# Tuning a minibinder against a VOC domain-containing protein

The target is a VOC domain-containing protein.

Target sequence: MALYVSCPVESVERATAFYRALGWTIDPRMSRDDVACVVFGTDQYLMLSSREAYASVGGTEDLVGGPGTPSKVTLSFDLDSRQAVDELVERARAAGGRIGDTDEYPFMYQRQFDDPDGYHWSPFWMHPDTASA

Starting binder sequence: SIPMTRHVLLDTPDTKVYLDELPNGDRVLVLREDGGITLVYIDADGTRSRKARRLAAPAALAEFLAHQ

Predicted complex (target, then binder):
């Protein structure tokens, strides 16, 4: 099962630099001048595109915000430990992302960040008892 | 405590994919594969606050666990 999330961005080069700084790789087979394919998990991909490339495949360019503009999508995924979540968020901060709140629940720990184009991410860690359920 | 409507898109031993339609018109795509969980919260009209979006993962996980 493969997941592709298509995200128009102001600059594919700038957005790609952010996701590389998170430690994620670009799949060159799925990338071209105005589209970059970021691998953020097993068979999980973020397709960064220019607004023009996004519109040309039948997408509608909605308001793509910068910092402070709510995105229509929040991307959440689990990591192996609280430390892995914190390390990812620190890489996002160091790369120029906007860091959001930290939440602790009985069953999970989550953090928040936005990329430079305003796309919202929420990495989390599930406590072991909850994860095995 | 239950989403309005759950669409089961895939349900195999290794992979579960659900699309949940929430009462407020938002949607959550839930993907569980090989022990990992990915959630995509879709804000239908683009006006949800950061606070509302930060609650998406906890709510979706609670619902997923309740229906395992």
């Amino acid at each position: 099962m493969a997941l592709y999330v298509s995200c128009p961005v102001e600059s594919v080069e700038r957005a790609t630099a952010f996701y590389r700084a998170l430690g994620w790789t670009i799949d060159p087979r799925m990338s071209r001048d105005d589209v970059a394919c970021v691998v953020f998990g097993t068979d999980q991909y973020l397709m960064l595109s220019s607004r023009e490339a996004y519109a040309s495949v039948g997408g509608t360019e909605d308001l793509v915000g910068g910092p402070g503009t709510p995105s229509k999508v929040t991307l959440s995924f689990d990591l192996d430990s609280r430390q892995a979540v914190d390390e990812l968020v620190e890489r996002a901060r160091a790369a120029g992302g906007r860091i959001g709140d930290t939440d602790e629940y009985p069953f999970m720990y989550q953090r928040q960040f936005d990329d430079p184009d305003g796309y919202h991410w929420s990495p989390f860690w599930m406590h072991p008892d909850t994860a095995s359920a | 405590s239950i989403p309005m409507t759950r669409h089961v898109l895939l349900d195999t031993p290794d992979t579960k994919v659900y699309l949940d339609e929430l009462p407020n018109g938002d949607r959550v795509l839930v993907l569980r594969e090989d022990g990992g969980i990915t959630l995509v919260y879709i804000d239908a009209d683009g006006t949800r606050s950061r606070k509302a979006r930060r609650l998406a993962a906890p709510a979706a996980l609670a619902e997923f666990l309740a229906h395992q």

All structures and effects described here come from computation, and none has been measured in an experiment.

## 1. G36R

The binder bearing G36R is predicted to outperform the starting design. Gly36, in the binder's fourth strand, hardly reaches target Asp78, whereas arginine forms salt bridges with both Asp78 and Asp80. A long, positively charged side chain suits this acidic patch, which probably explains the gain. This variant becomes the current lead.

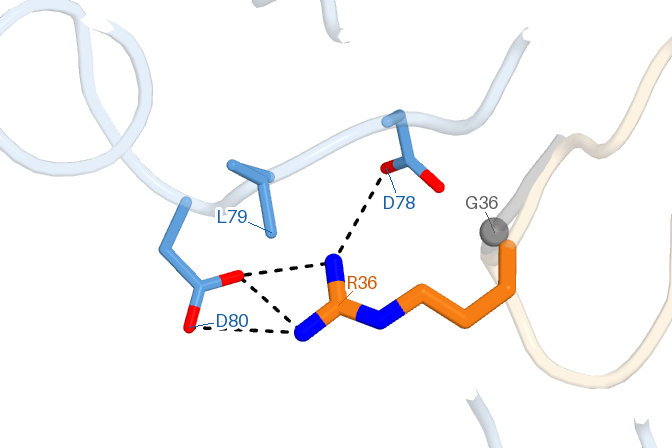
G36R beside target Asp78, Leu79 and Asp80, with the old side chain in gray, the new one in orange and target residues in blue. Each close-up shows one of several predicted models, with close polar atoms joined by dashes; only those that persist from model to model count as bonds in the text.

## 2. R36Q

If we introduce R36Q, the prediction is much looser binding. The model no longer places the binder reliably, so there are no new contacts to read. Glutamine can hydrogen-bond but cannot replace the salt bridges to target Asp78 and Asp80, which suggests that charge matters here. Arg36 stays.

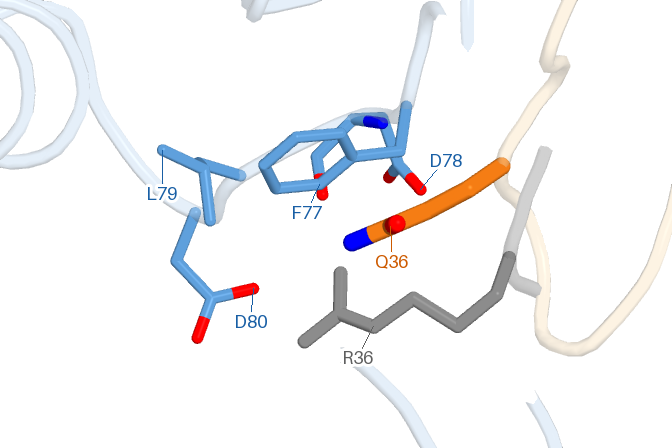
R36Q overlaid on the earlier pose, near target Asp78 and Asp80.

## 3. R50F/A62Q

Per the model, R50F/A62Q probably lowers affinity sharply. Both positions lie in the binder's helix. Arg50 forms a salt bridge with target Asp114 and a hydrogen bond with His120, despite sitting near the like-charged Arg98, while Ala62 only grazes target Phe107. Losing those polar bonds may hurt, but with paired swaps and an uncertain pose, the cause stays open. Neither is kept.

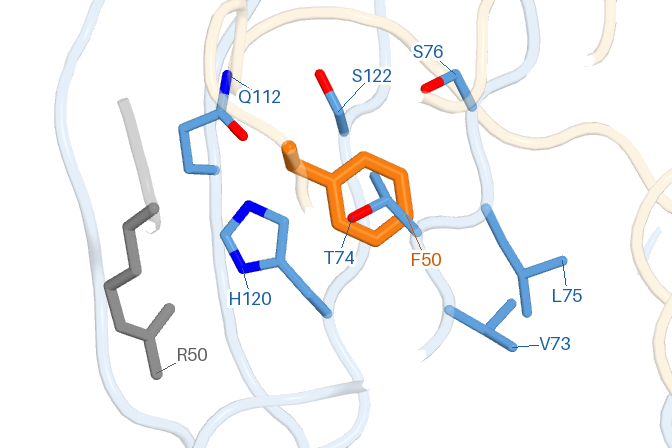
R50F superimposed on the earlier pose, with target Gln112, His120 and Ser122 among the residues drawn.

## 4. Y41F/R50F/A62Q

With Y41F/R50F/A62Q in place, the modelled binder appears to underperform the current lead. Phe41, in the fourth strand, keeps tyrosine's backbone hydrogen bond to target Thr74 and adds packing there, and Gln62 settles against target Phe107. However, Phe50 trades arginine's polar bonds for faint contact, and binder Pro58 slips off target Phe107 and Met108. These losses may outweigh the added packing, and the variant is dropped.

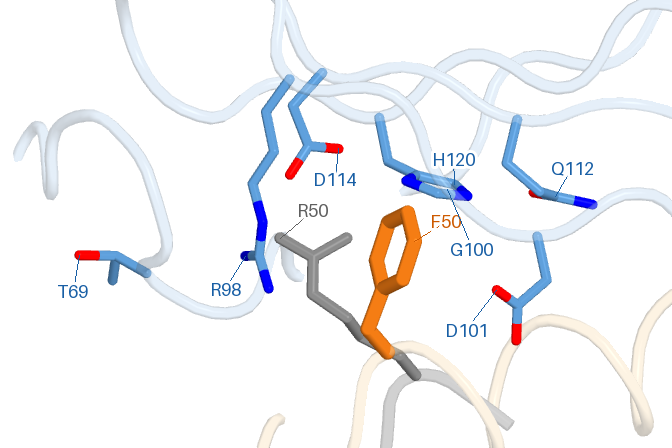
R50F among target Arg98, Gly100, Asp101, Asp114 and His120.

## 5. A57M

In silico, A57M should leave affinity about where it is. Ala57, in the helix, brushes target Ser76 and Gln110, and the longer methionine manages only a light touch on Ser76. Binder Pro58 also loses packing against target Phe107 and Gln110. The extra bulk seems to find no useful seat in this setting, so the current lead stands.

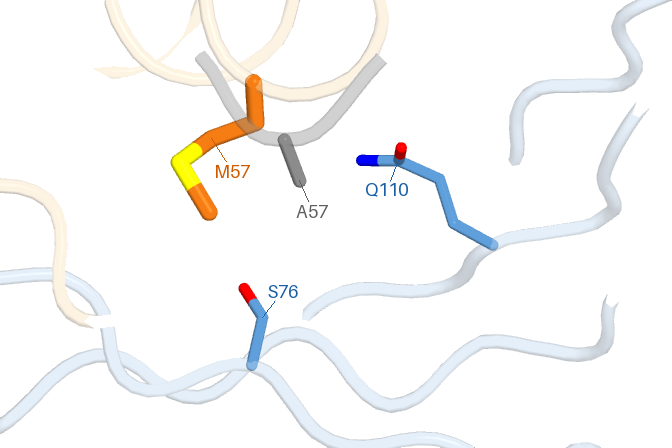
A57M next to target Ser76 and Gln110.

## 6. Y41F/R50F

Introducing Y41F/R50F is predicted to weaken binding greatly. The swaps remove the hydroxyl of Tyr41 and the charge that pairs Arg50 with target Asp114, and no dependable pose emerges. Variant 4, which also carries Gln62, fares less badly, a sign that these positions influence one another. The pair is discarded.

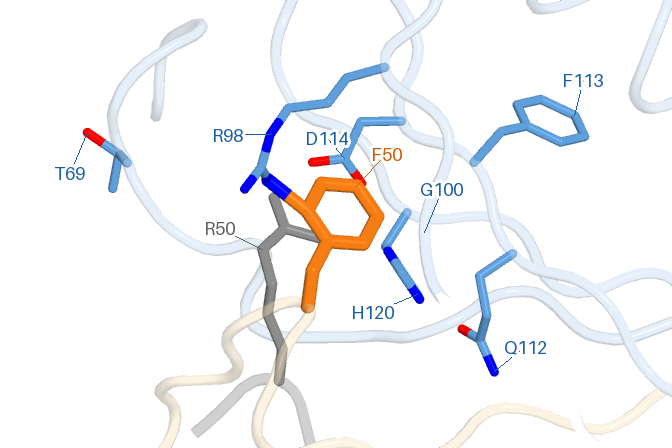
R50F in the vicinity of target Arg98, Gln112, Asp114 and His120.

## 7. R50F/P58L/A62Q

The binder bearing R50F/P58L/A62Q is predicted to outperform the current lead by a wide margin. Phe50 now rests against target His120, Leu58 takes over proline's packing on target Tyr105, Phe107 and Met108, and Gln62 just skims Phe107. Binder Arg53 gains packing on target Lys72 and a hydrogen bond to the Val73 backbone.

This variant differs from variant 3 only by P58L, so leucine makes the difference in this combination. Proline lacks the backbone NH that a helix needs for hydrogen bonding, and leucine may steady the helix while still suiting the hydrophobic patch. Whether Phe50 and Gln62 themselves help is unresolved. All three swaps are carried forward.

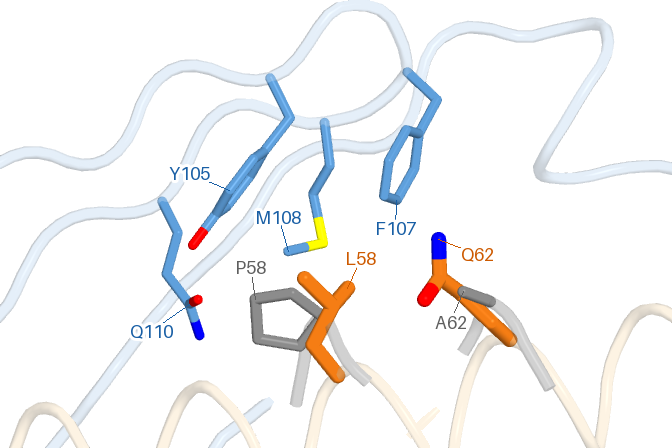
P58L and A62Q with target Tyr105, Phe107, Met108 and Gln110.

## 8. L65F

If we introduce L65F, we can expect roughly steady binding. Leu65, near the end of the helix, packs against target Ala133, while phenylalanine only brushes Ala133 and Met126. Binder Leu61 gains packing on Met126, but Arg53 loses its bond to target Val73. The gains and losses seem to cancel, and Leu65 is retained.

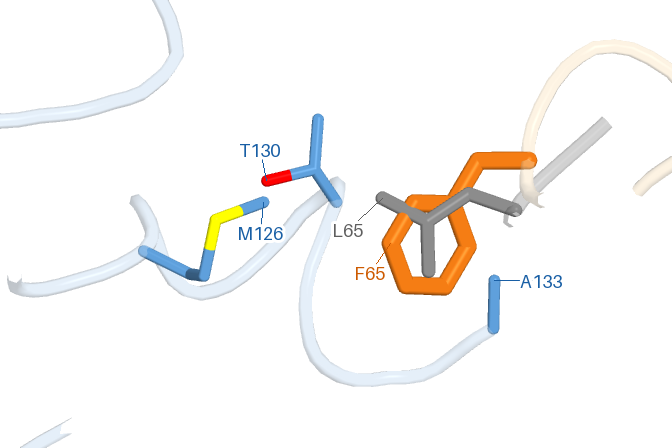
L65F near target Met126, Thr130 and Ala133.

## 9. L55R/L58P

Per the model, L55R/L58P probably causes a steep fall in affinity. Leu55 has only marginal contact with target Tyr105, whereas Leu58 packs against Tyr105, Phe107 and Met108. The variant has no trustworthy pose. Returning proline to the helix is a plausible cause, given variants 3 and 7, though the new charge at 55 could contribute. Both leucines stay.

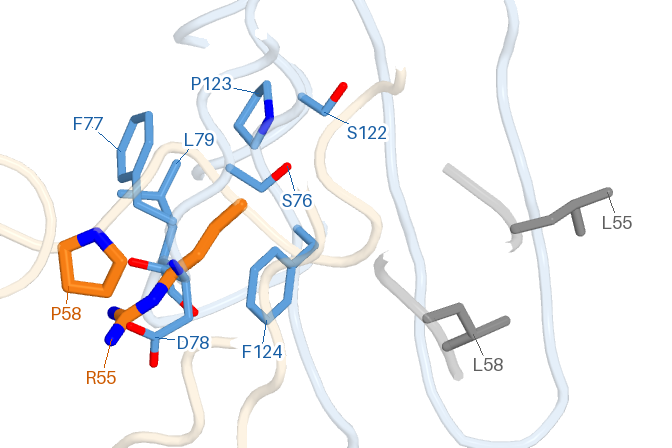
L55R/L58P laid over the earlier pose, with target Ser76, Phe77, Asp78 and Phe124 among the residues shown.

## 10. Y41M

With Y41M in place, the binder appears in the model to fall far short of the current lead. Methionine preserves the backbone hydrogen bond to target Thr74 and even adds packing, but binder Arg53 loses its hold on target Lys72 and Val73. The contacts do not fully explain so large a drop. Tyrosine may support the binder's local structure in a way a flexible chain cannot, and it is kept.

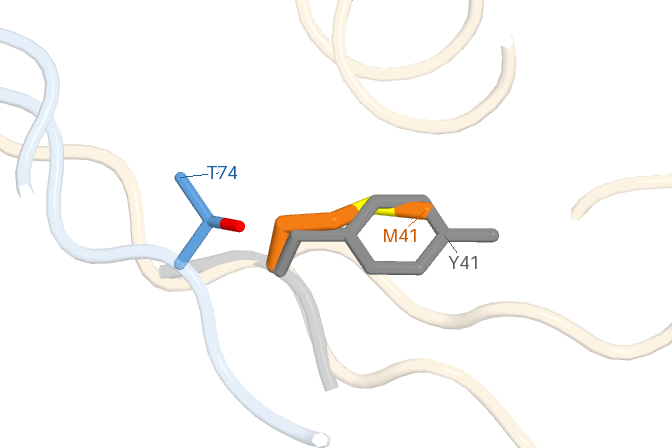
Y41M alongside target Thr74.

## 11. R32L/D45F

In silico, R32L/D45F should lower affinity substantially. Arg32, in the third strand, hydrogen-bonds to the backbone of target Ala131, and Asp45, in a loop, lies just within reach of target Lys72. Leucine's side chain cannot make that bond, and phenylalanine removes a negative charge near the lysine. With no reliable pose, neither swap can be singled out, and both are dropped.

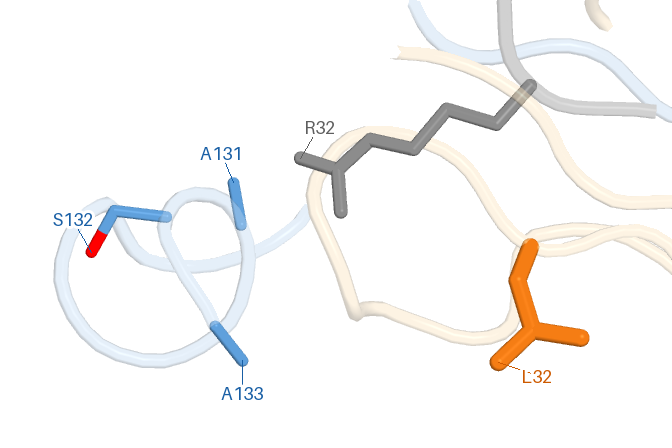
R32L placed on the earlier pose beside target Ala131, Ser132 and Ala133.

## 12. D43L

Introducing D43L is expected to reduce binding. In the loop after the fourth strand, leucine keeps aspartate's backbone hydrogen bond and packing with target Lys72. Elsewhere, binder Leu39 loses packing on target Ser76, and Arg53 on Lys72. An acidic side chain may be the better neighbor for this lysine, although no salt bridge is seen. Asp43 remains.

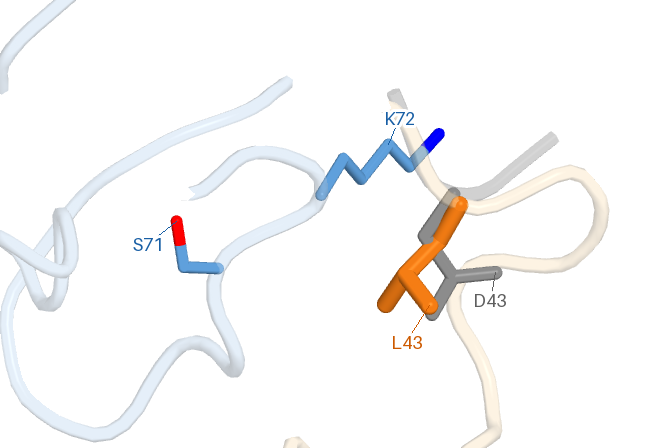
D43L with target Ser71 and Lys72.

## 13. Q62R

The binder bearing Q62R is predicted to underperform the current lead badly. Arginine packs against target Phe107, which glutamine only skims, while binder Arg53 loses its bond to target Val73. That bond also disappears in variant 8 at no evident cost, so the contacts leave this result unexplained. Gln62 is kept.

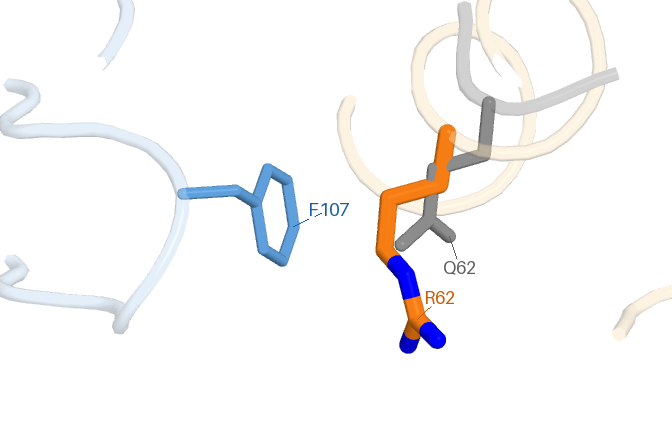
Q62R next to target Phe107.

## 14. L29I/A57M

If we introduce L29I/A57M, the model predicts tighter binding. In the third strand, Ile29 gives up leucine's slight contact with target Leu3. Met57 packs against target Thr74, where alanine had no lasting contact, though binder Leu39, Val40 and Arg53 lose some packing.

Methionine may fit better on the helix as remodelled since variant 5, or the beta-branched isoleucine may stabilize its strand. The credit cannot be divided, and both swaps join the current lead.

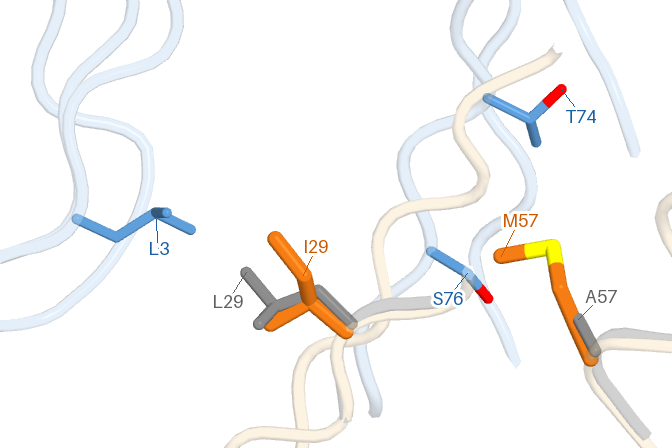
L29I/A57M with target Leu3, Thr74 and Ser76.

## 15. L31W

Per the model, L31W probably boosts affinity. Leu31, in the third strand, packs only against target Leu3, whereas tryptophan spreads across Met1, Ala2 and Leu3. Its broad ring likely buries more of this nonpolar N-terminal surface. Binder Glu33 also gains packing on target Thr42 and Asp43, and Met57 on target Ser76, while Ile37 loses it on target Phe124. Trp31 is carried forward.

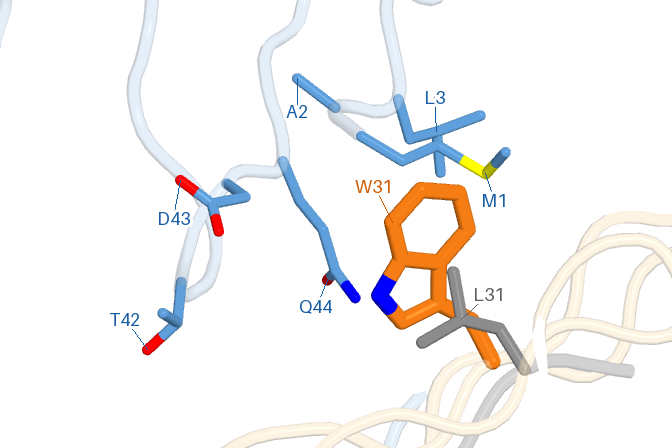
L31W with target Met1, Ala2, Leu3, Thr42, Asp43 and Gln44.

## 16. L39H/A44P/L58I

With L39H/A44P/L58I in place, the modelled binder appears weaker than the current lead. His39 keeps leucine's backbone pairing with target Ser76 and packing on Phe124, and adds a hydrogen bond to Ser76. Pro44 gains a backbone hydrogen bond to target Lys72, which alanine hardly reaches. Ile58 adds target Tyr105 to leucine's contacts with Phe107 and Met108.

Against this, binder Asp43 loses packing on Lys72, and Met57 on Ser76. Burying a polar histidine or putting a beta-branched residue in the helix could also carry a cost. No swap is isolated, and none is kept.

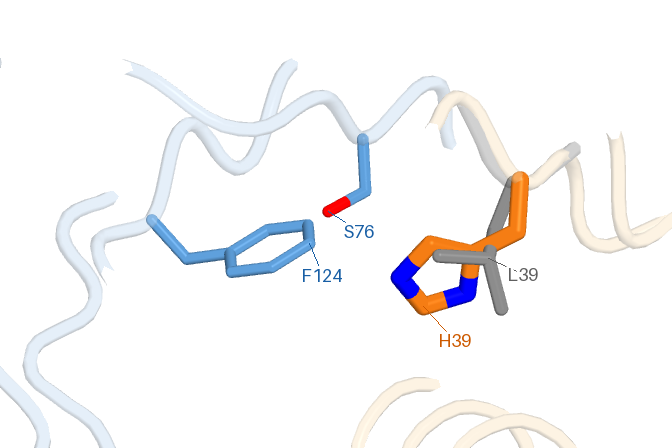
L39H beside target Ser76 and Phe124.

## 17. F50W/L65D

In silico, F50W/L65D should lower affinity. Trp50 packs against target His120 just as phenylalanine does, without reaching new partners. Asp65 loses leucine's light contacts with target Met126, Ala131 and Ala133, and its charge is probably a poor match for those nonpolar residues. Either swap could be responsible, and the current lead stands.

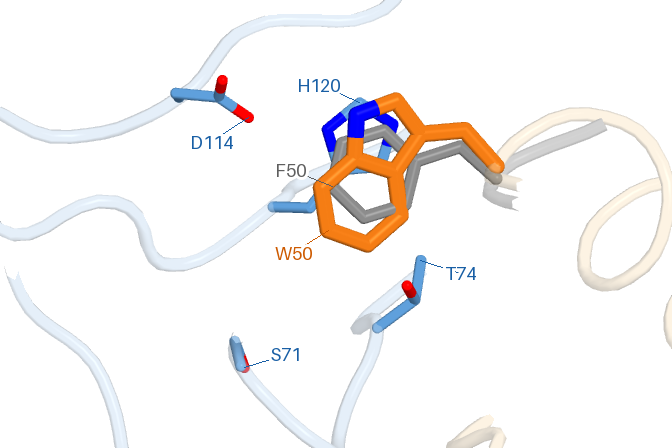
F50W with target Ser71, Thr74, Asp114 and His120.

## What this target wants from a binder

The best design is variant 15, which carries L29I/L31W/G36R/R50F/A57M/P58L/A62Q and is predicted to bind far better than the start, with a confidently modelled interface.

Final binder sequence: SIPMTRHVLLDTPDTKVYLDELPNGDRVIVWREDGRITLVYIDADGTRSFKARRLAMLAALQEFLAHQ

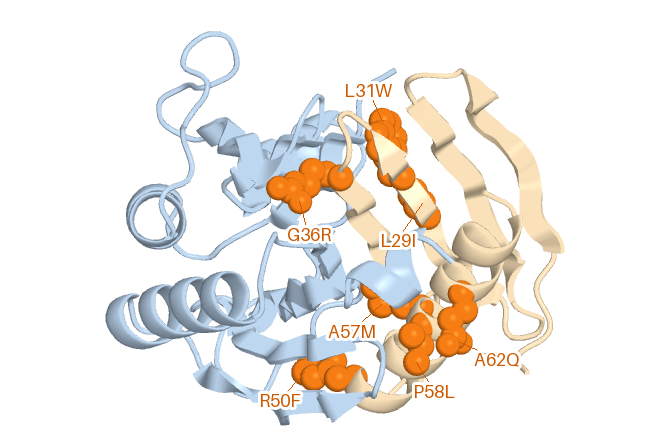
The final complex, with the target in pale blue, the binder in pale orange and side chains that differ from the start as orange spheres.

The predictions favor an interface built on strand pairing, with the backbones of binder Ile37, Leu39, Tyr41 and Asp43 bonded to target Asp78, Ser76, Thr74 and Lys72, respectively. Beside this, they favor a long, positive side chain at binder position 36 for target Asp78 and Asp80, and a broad aromatic ring at 31 for the target's N-terminus.

Along the helix, they favor leucine at 58, facing target Phe107 and Met108. Phe50 against target His120 and Met57 against target Thr74 and Ser76 are supported only in combination with other swaps. Arg53, hydrogen-bonded to target Ser71, Val73 and Thr74, and Arg54, paired with target Asp101 and Asp103, supply polar contacts but are never varied.

The predictions argue against glutamine at 36, methionine at 41, leucine at 43, arginine at 62 and, alongside Phe50 and Gln62, proline at 58. Added contacts alone do not ensure better predicted binding, and a swap that does nothing in one background can belong to an improvement in another.